Client: The target is a STAS domain-containing protein from Pseudomonadota.

Target sequence: MTGNRPSRDAEAIAISDALTFDTVARMLAASESWFRPDAGPLTIDLAGATRVDSAGVALLLEWQERAERAGRKLNFVRAAEQVHQIVQVSGLGKALDLR

Starting minibinder: SSEEEREEIIEKARELKRDAEREGNPALADILEDLIDVFERSEFSEDEVEAAGLALRLLRRIYEEIKLGNDAKAEEFIELADEFLERAARRERR

Structure prediction before any mutation:
């Protein structure tokens, strides 16, 4: 059935900063409150991520793991082509739900 | 504490290096040794320790793909480790 979708509050968090070696620690610290265990699915919107390198992809993987520990489905939307390419080359498509 | 986190990161990097040696991946073991050496010798901020920990988690995931026979992942492993080493080198004052 289709009732598993989030209702009015598909939680979405917009990223508005680079996802690089220089920023990932700050972004991870900011994300500590995102993964509450009794909430529905979570969406991270990457349209505003101005640059992404491999450390940034590592942060996405960490976020996926935190969502999984919280029992929440996490998907990433509007990722730049570079993110898709790194994920595909790295074999992380099974771990990251990029849409 | 950051000292405990740093020691955990170093130990996990050593585990990965031992796996690479056992599996016959000397290029990966060598770059992991360089990474470990930088991490042991450098004064890292709390933010840098956190970033290094994230990079190591990705390296571990990529390494698992290499163990499944995807040789292309070795290049990605090396590129990620090199990004960290280059950042550590630029941070040094001489």

Consultant: All structures and binding outcomes here are computed predictions, and none has been measured.

Client: The first candidate is E76D+E83F. What does it do?

Consultant: On the binder's helix 4, Glu76 grazes target Val89 and Ser90, while Glu83 lies near the like charge of target Asp53. The candidate is predicted to bind worse and has no reliable pose. Removing a possible repulsion seems insufficient, though either replacement could be responsible. The starting design remains the incumbent.

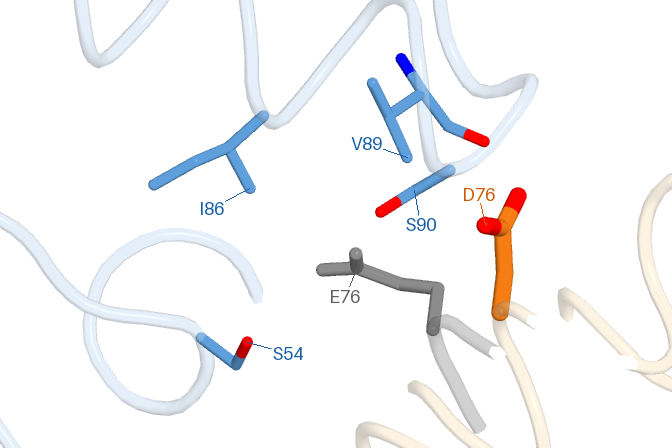
E76D, with the old side chain gray, the new one orange, and target Ser54, Ile86, Val89 and Ser90 blue. In every panel, a dashed line is a polar contact in that particular model; only those that persist from model to model count as bonds in the text.

Client: What about K73E+R87K?

Consultant: Binder Lys73 hydrogen-bonds to the backbone of target Val89, and binder Arg87 rests against target Phe21 while forming a salt bridge with Asp22. Predicted affinity decreases, and the binder's placement becomes uncertain. Glutamate cannot donate that hydrogen bond, and lysine lacks arginine's flat end, so both may contribute.

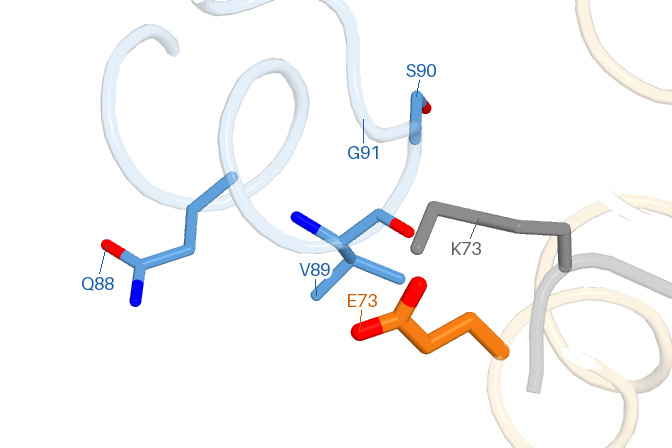
K73E overlaid on the earlier pose, near target Gln88, Val89 and Ser90.

Client: And L58R+F84L?

Consultant: Leu58, on the binder's helix 3, sits against target Ser54, Ala58 and Leu92, and binder Phe84 meets target Phe21. This is a large predicted loss, with no dependable pose. Burying a charge in a mostly nonpolar patch is a plausible cause.

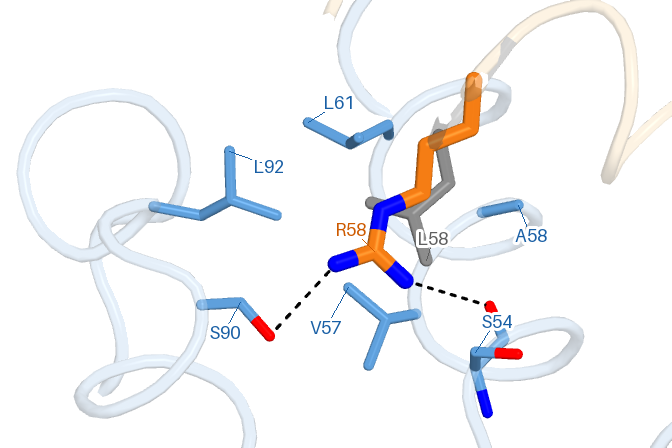
L58R among target Ser54, Ala58, Leu61 and Leu92.

Client: How does L80H+E83P fare?

Consultant: Binder Leu80 skims target Ser54, and binder Glu83 neighbours target Asp53. Predicted binding is about the same, so the incumbent stays. In a shifted pose, the histidine brushes target Val89 and the proline contacts Asp53. Binder Glu48 reaches target Phe21, while binder Glu65 leaves target Gly91. Relief of charge repulsion may offset proline's cost to the helix.

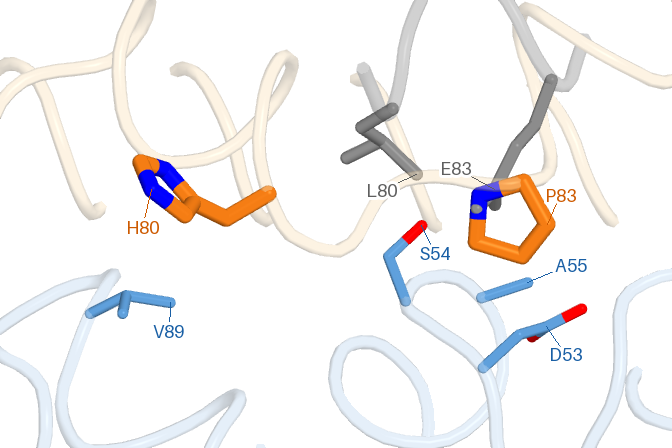
L80H+E83P with target Asp53, Ser54, Ala55 and Val89.

Client: What happens with L54Y+L58Q?

Consultant: Binder Leu54 nestles among target Val24, Leu28, Leu59 and Glu62, and binder Leu58 covers target Ser54, Ala58 and Leu92. The modelled interaction gets much weaker, and no trustworthy pose emerges. Tyrosine may be too bulky and glutamine too polar for these largely hydrophobic sites.

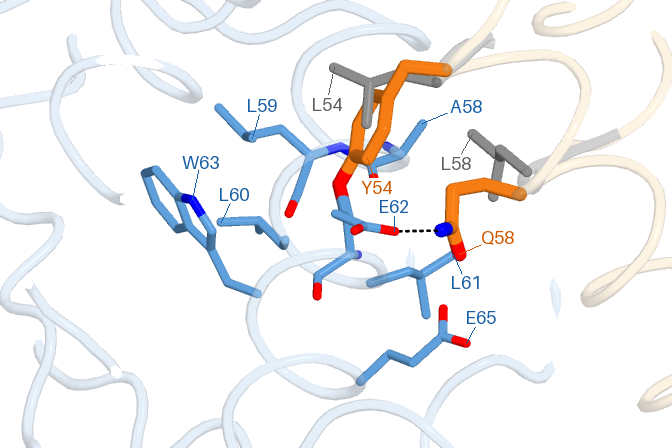
L54Y+L58Q facing target Ala58, Leu59, Leu61 and Glu62.

Client: What about K73V+F84L?

Consultant: Binder Lys73 bonds to the backbone of target Val89, and binder Phe84 contacts target Phe21. This candidate is predicted to bind better and becomes the incumbent. The valine lies against target Ser90 and the leucine retains Phe21, although binder Arg61 loses its salt bridge to target Glu65. Compact nonpolar side chains may fit better, but neither earns the credit alone. F84L now seems an unlikely cause of the loss with L58R+F84L.

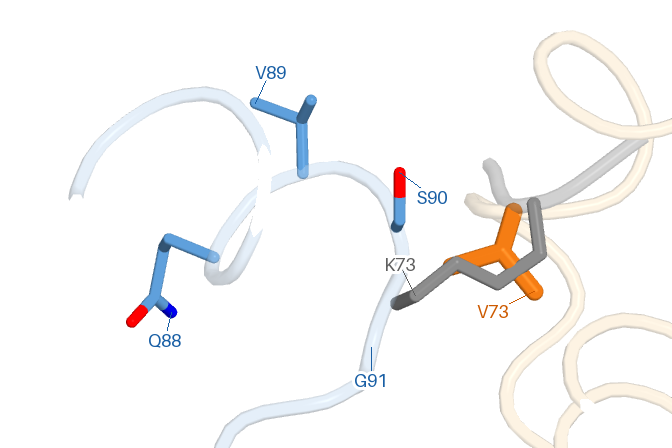
K73V beside target Gln88, Val89, Ser90 and Gly91.

Client: What does R57Y+E76Y do on that background?

Consultant: Binder Arg57 forms salt bridges with target Glu62 and Glu65, and binder Glu76 leans on target Val89 and Ser90. Predicted affinity decreases sharply, leaving the pose unresolved. Losing the positive charge opposite the glutamates is a likely cost, though the ring at binder position 76 could also interfere.

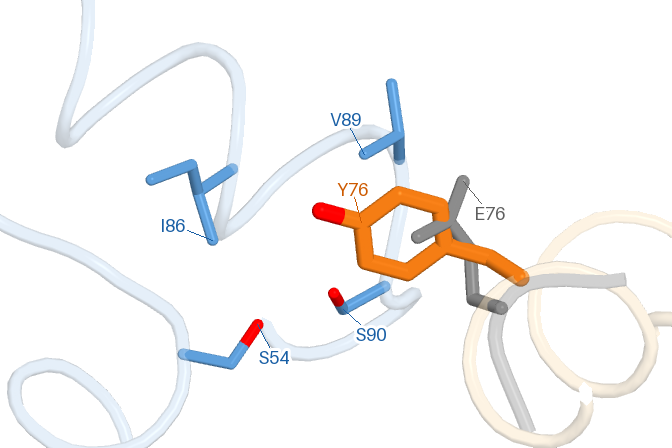
E76Y overlaid on the earlier pose, near target Ile86, Val89 and Ser90.

Client: And L58I+E65P?

Consultant: Binder Leu58 contacts target Ser54, Ala58 and Leu92, and binder Glu65 lies against target Gly91. The pair is predicted to diminish binding greatly, with no credible placement. Proline probably disturbs helix 3, and isoleucine, which branches nearer the backbone, may not fill leucine's space.

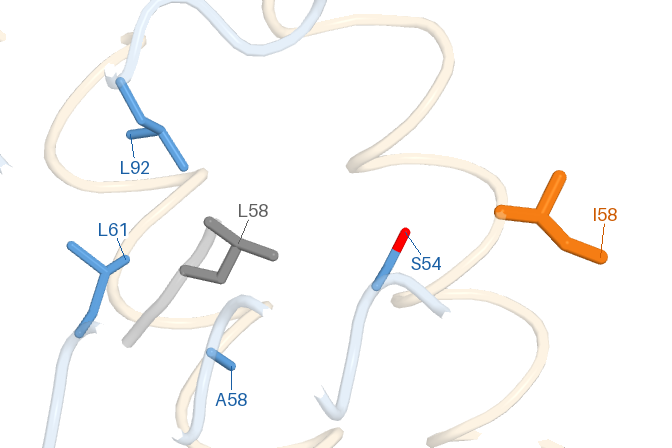
L58I overlaid on the earlier pose, with target Ser54, Ala58, Leu61 and Leu92.

Client: What comes of A55T?

Consultant: Binder Ala55 makes only glancing contact with target Ala58. The replacement brings a large predicted gain and joins K73V+F84L in the incumbent. The threonine lightly touches target Phe21, Ala55 and Ala58. It may fill a small gap, but such faint contacts do not explain the size of the effect.

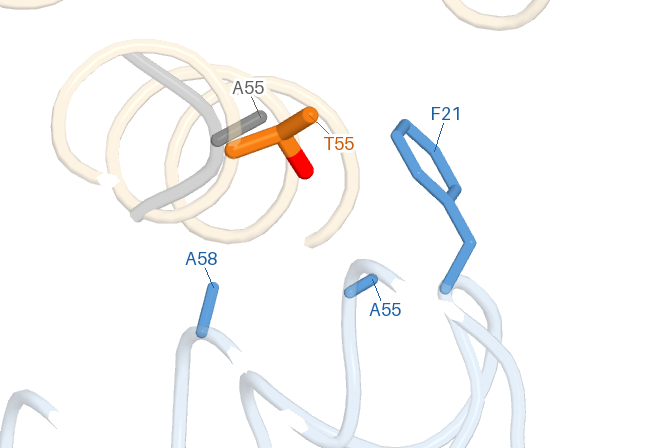
A55T with target Phe21, Ala55 and Ala58.

Client: How about R61F+R87I?

Consultant: Binder Arg61 lies along target Leu61 and Leu92. Binder Arg87 touches target Phe21 and pairs with Asp22 and Asp53. Predicted affinity is essentially unchanged, and the incumbent stays. The phenylalanine keeps both target leucines and adds Ala95, while the isoleucine keeps Phe21 without the salt bridges. Extra nonpolar contact may balance the lost charge pairing.

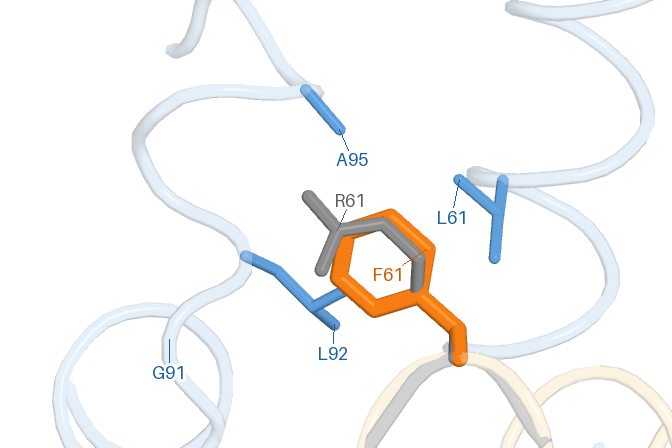
R61F near target Leu61, Leu92 and Ala95.

Client: What does L58H+E76G do?

Consultant: Binder Leu58 rests on target Ser54, Ala58 and Leu92, and binder Glu76 on target Val89 and Ser90. The candidate is predicted to bind far worse. The pose moves, placing histidine among target Val57, Ala58, Leu61 and Leu92, while glycine makes no lasting contact. A polar ring in nonpolar surroundings and a more flexible helix 4 could both hurt.

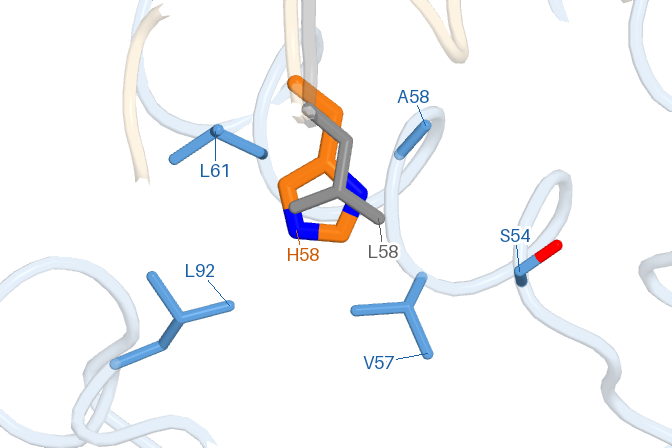
L58H among target Val57, Ala58, Leu61 and Leu92.

Client: And A51G?

Consultant: Binder Ala51 sits against target Phe21. The modelled interaction gets far weaker, with no reliable pose. Only a methyl group is removed, which suggests that it matters for covering the ring, stabilizing helix 3, or both.

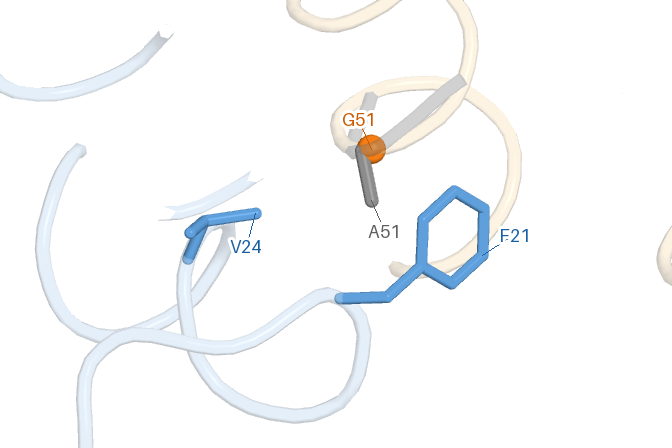
A51G beside target Phe21 and Val24.

Client: What about R61I?

Consultant: Binder Arg61 spans target Leu61 and Leu92. Here there is a predicted loss. Isoleucine reaches only Leu92, and binder Leu54 loses target Leu28. Since phenylalanine retains both leucines in a candidate that holds level, reach may matter more than charge here.

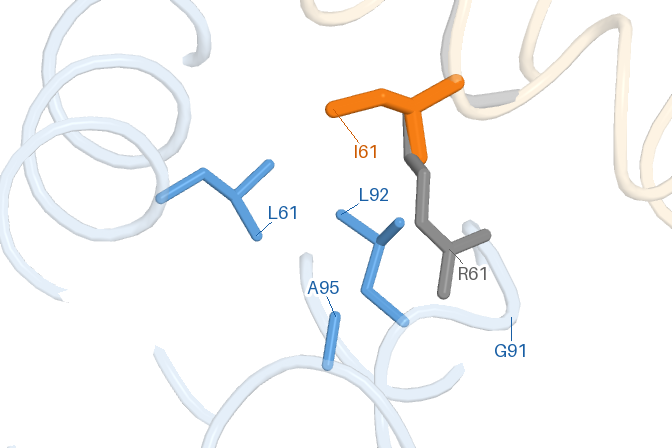
R61I near target Leu61, Leu92 and Ala95.

Client: How does E65Q turn out?

Consultant: Binder Glu65 contacts Gly91 in a target loop. Predicted affinity decreases. Glutamine only skims target Ser90 and Gly91, and binder Arg61 loses target Leu92, although binder Glu83 gains a hydrogen bond to target Ser54. The fit against the loop seems looser, but the contacts do not show why removing the charge does that.

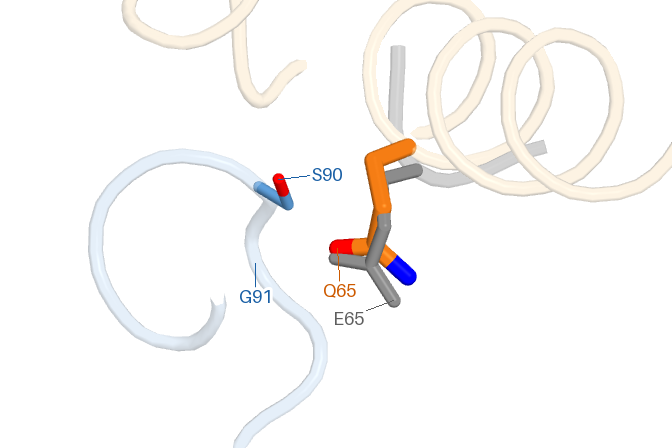
E65Q beside target Ser90 and Gly91.

Client: What happens with L58W?

Consultant: Binder Leu58 fits against target Ser54, Ala58 and Leu92. Tryptophan is predicted to bind worse. It keeps those partners and adds target Val57, Leu61 and Ile86, but the pose shifts, and binder Glu48, Glu65 and Val73 lose target Phe21, Gly91 and Ser90, respectively. The large ring apparently gains local contact at the expense of the wider fit.

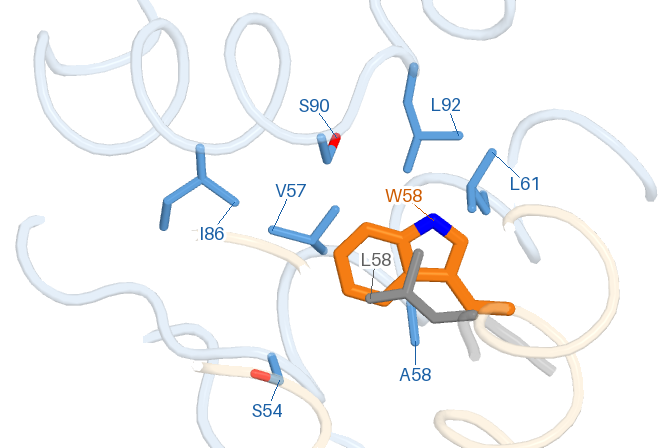
L58W among target Val57, Ala58, Leu61, Ile86 and Leu92.

Client: And R57K+E65I?

Consultant: In the incumbent, binder Arg57 pairs with target Glu62, and binder Glu65 meets target Gly91. The predicted loss is large. Lysine forms salt bridges with target Glu62 and Glu65, but isoleucine only brushes target Gly91 and Leu92, and binder Val73 and Glu76 lose target Ser90. Given the E65Q result, E65I is the likelier cause.

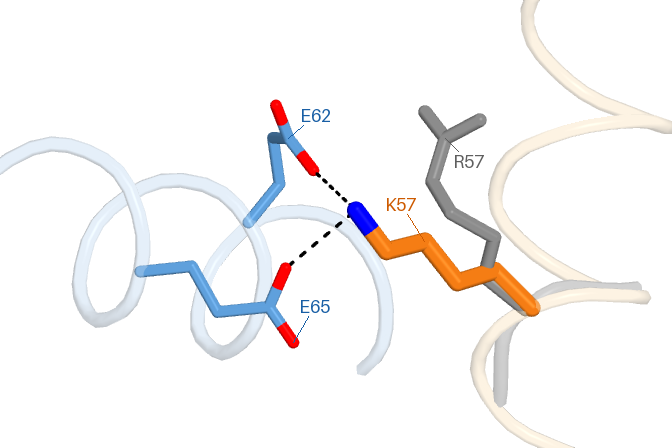
R57K facing target Glu62 and Glu65.

Client: What about E48K+R57I?

Consultant: Binder Glu48 touches target Phe21, and binder Arg57 has its salt bridge to target Glu62. These replacements are predicted to diminish binding severely, and the placement is uncertain. As with R57Y, an acidic patch loses its partner, which may explain the result, though the charge reversal at binder position 48 could contribute.

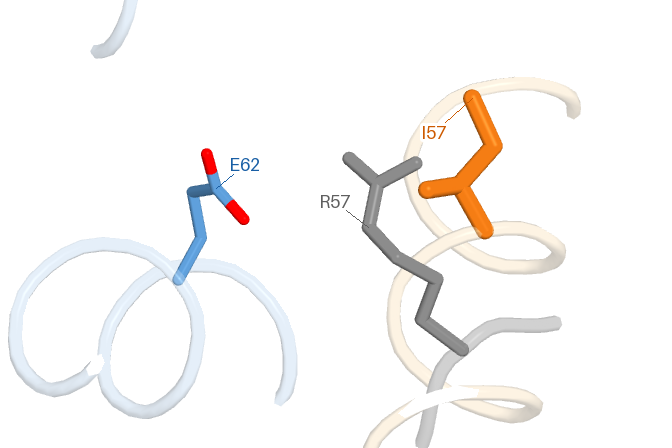
R57I opposite target Glu62.

Client: How does E48P+L54F fare?

Consultant: Binder Glu48 contacts target Phe21, and binder Leu54 lies among target Val24, Leu28 and Glu62. Predicted affinity decreases steeply, without a dependable pose. Proline may distort helix 3, and phenylalanine, like tyrosine earlier, may crowd the leucine's site. Neither aromatic replacement appears alone, so that remains an inference.

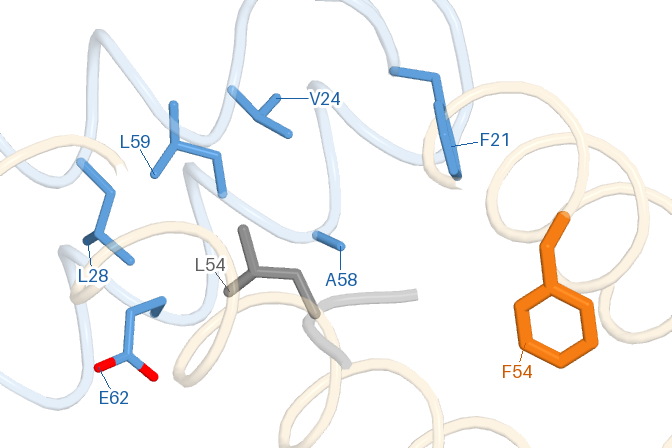
L54F overlaid on the earlier pose, with target Val24, Leu28, Leu59 and Glu62.

Client: What does R57K+L80I do?

Consultant: Binder Arg57 pairs with target Glu62, and binder Leu80 rests against target Ser54. The modelled interaction gets stronger, making this the incumbent. Lysine engages both Glu62 and Glu65 of the target, and isoleucine keeps Ser54, while binder Arg87 loses its salt bridge to target Asp53. The broader charge pairing or isoleucine's shape could supply the gain. It also strengthens the suspicion that E65I causes the loss with R57K+E65I.

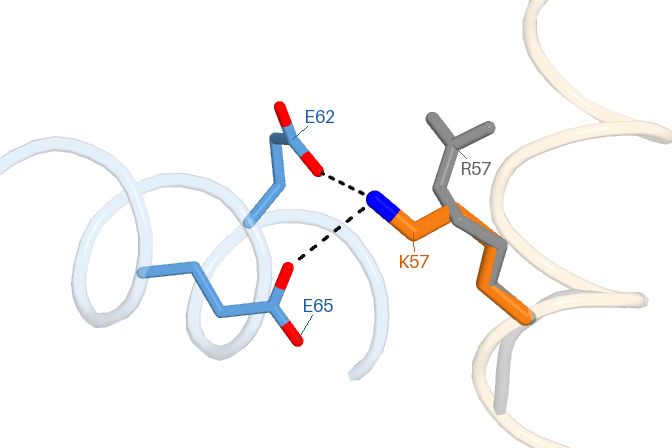
R57K with target Glu62 and Glu65.

Client: Which design is best overall?

Consultant: The one carrying A55T+R57K+K73V+L80I+F84L. It is predicted to bind far better than the starting design, and its interface is modelled with confidence.

Final sequence: SSEEEREEIIEKARELKRDAEREGNPALADILEDLIDVFERSEFSEDEVEAAGLTLKLLRRIYEEIKLGNDAVAEEFIEIADELLERAARRERR

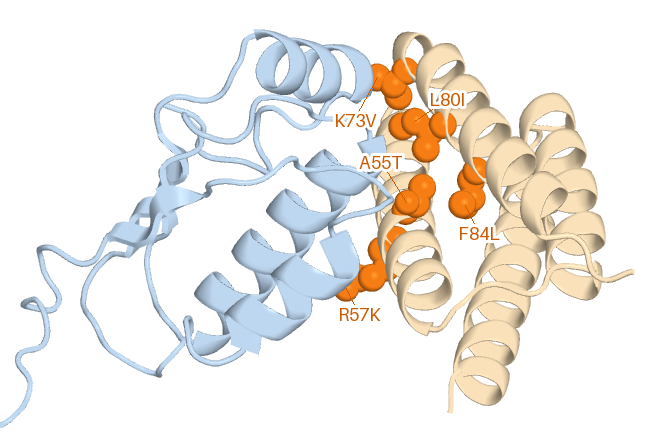
The final complex, with the target pale blue, the binder pale orange and the side chains that differ from the start as orange spheres.

Client: So what does this target want from a binder?

Consultant: The predictions favor a closely fitting, mostly nonpolar face on helix 3. Binder Leu54 sits among target Val24, Leu28 and Leu59, and binder Leu58 against target Ser54 and Ala58. Target Phe21 is surrounded by binder Glu48, Ala51, Leu84 and Arg87. The clearest evidence from single replacements supports alanine over glycine at binder position 51 and threonine over alanine at 55.

Around that core, they favor positive charges facing the target's acids, with binder Lys57 opposite target Glu62 and Glu65. Binder Arg87 pairs with target Asp22, although that bridge may be dispensable. Binder position 61 appears to need enough reach for target Leu61 and Leu92. Binder Ile62, Glu65, Val73 and Glu76 cover the target from Val89 to Gly91, and binder Ile80 meets target Ser54.

In the binder, the predictions argue against glycine at 51, tryptophan at 58, isoleucine at 61 and giving up glutamate at 65. Less directly, paired replacements warn against aromatic rings at 54, polar or charged side chains at 58, and removing the positive charge at 57. Overall, they favor modest changes in shape that keep helices 3 and 4 seated on the target.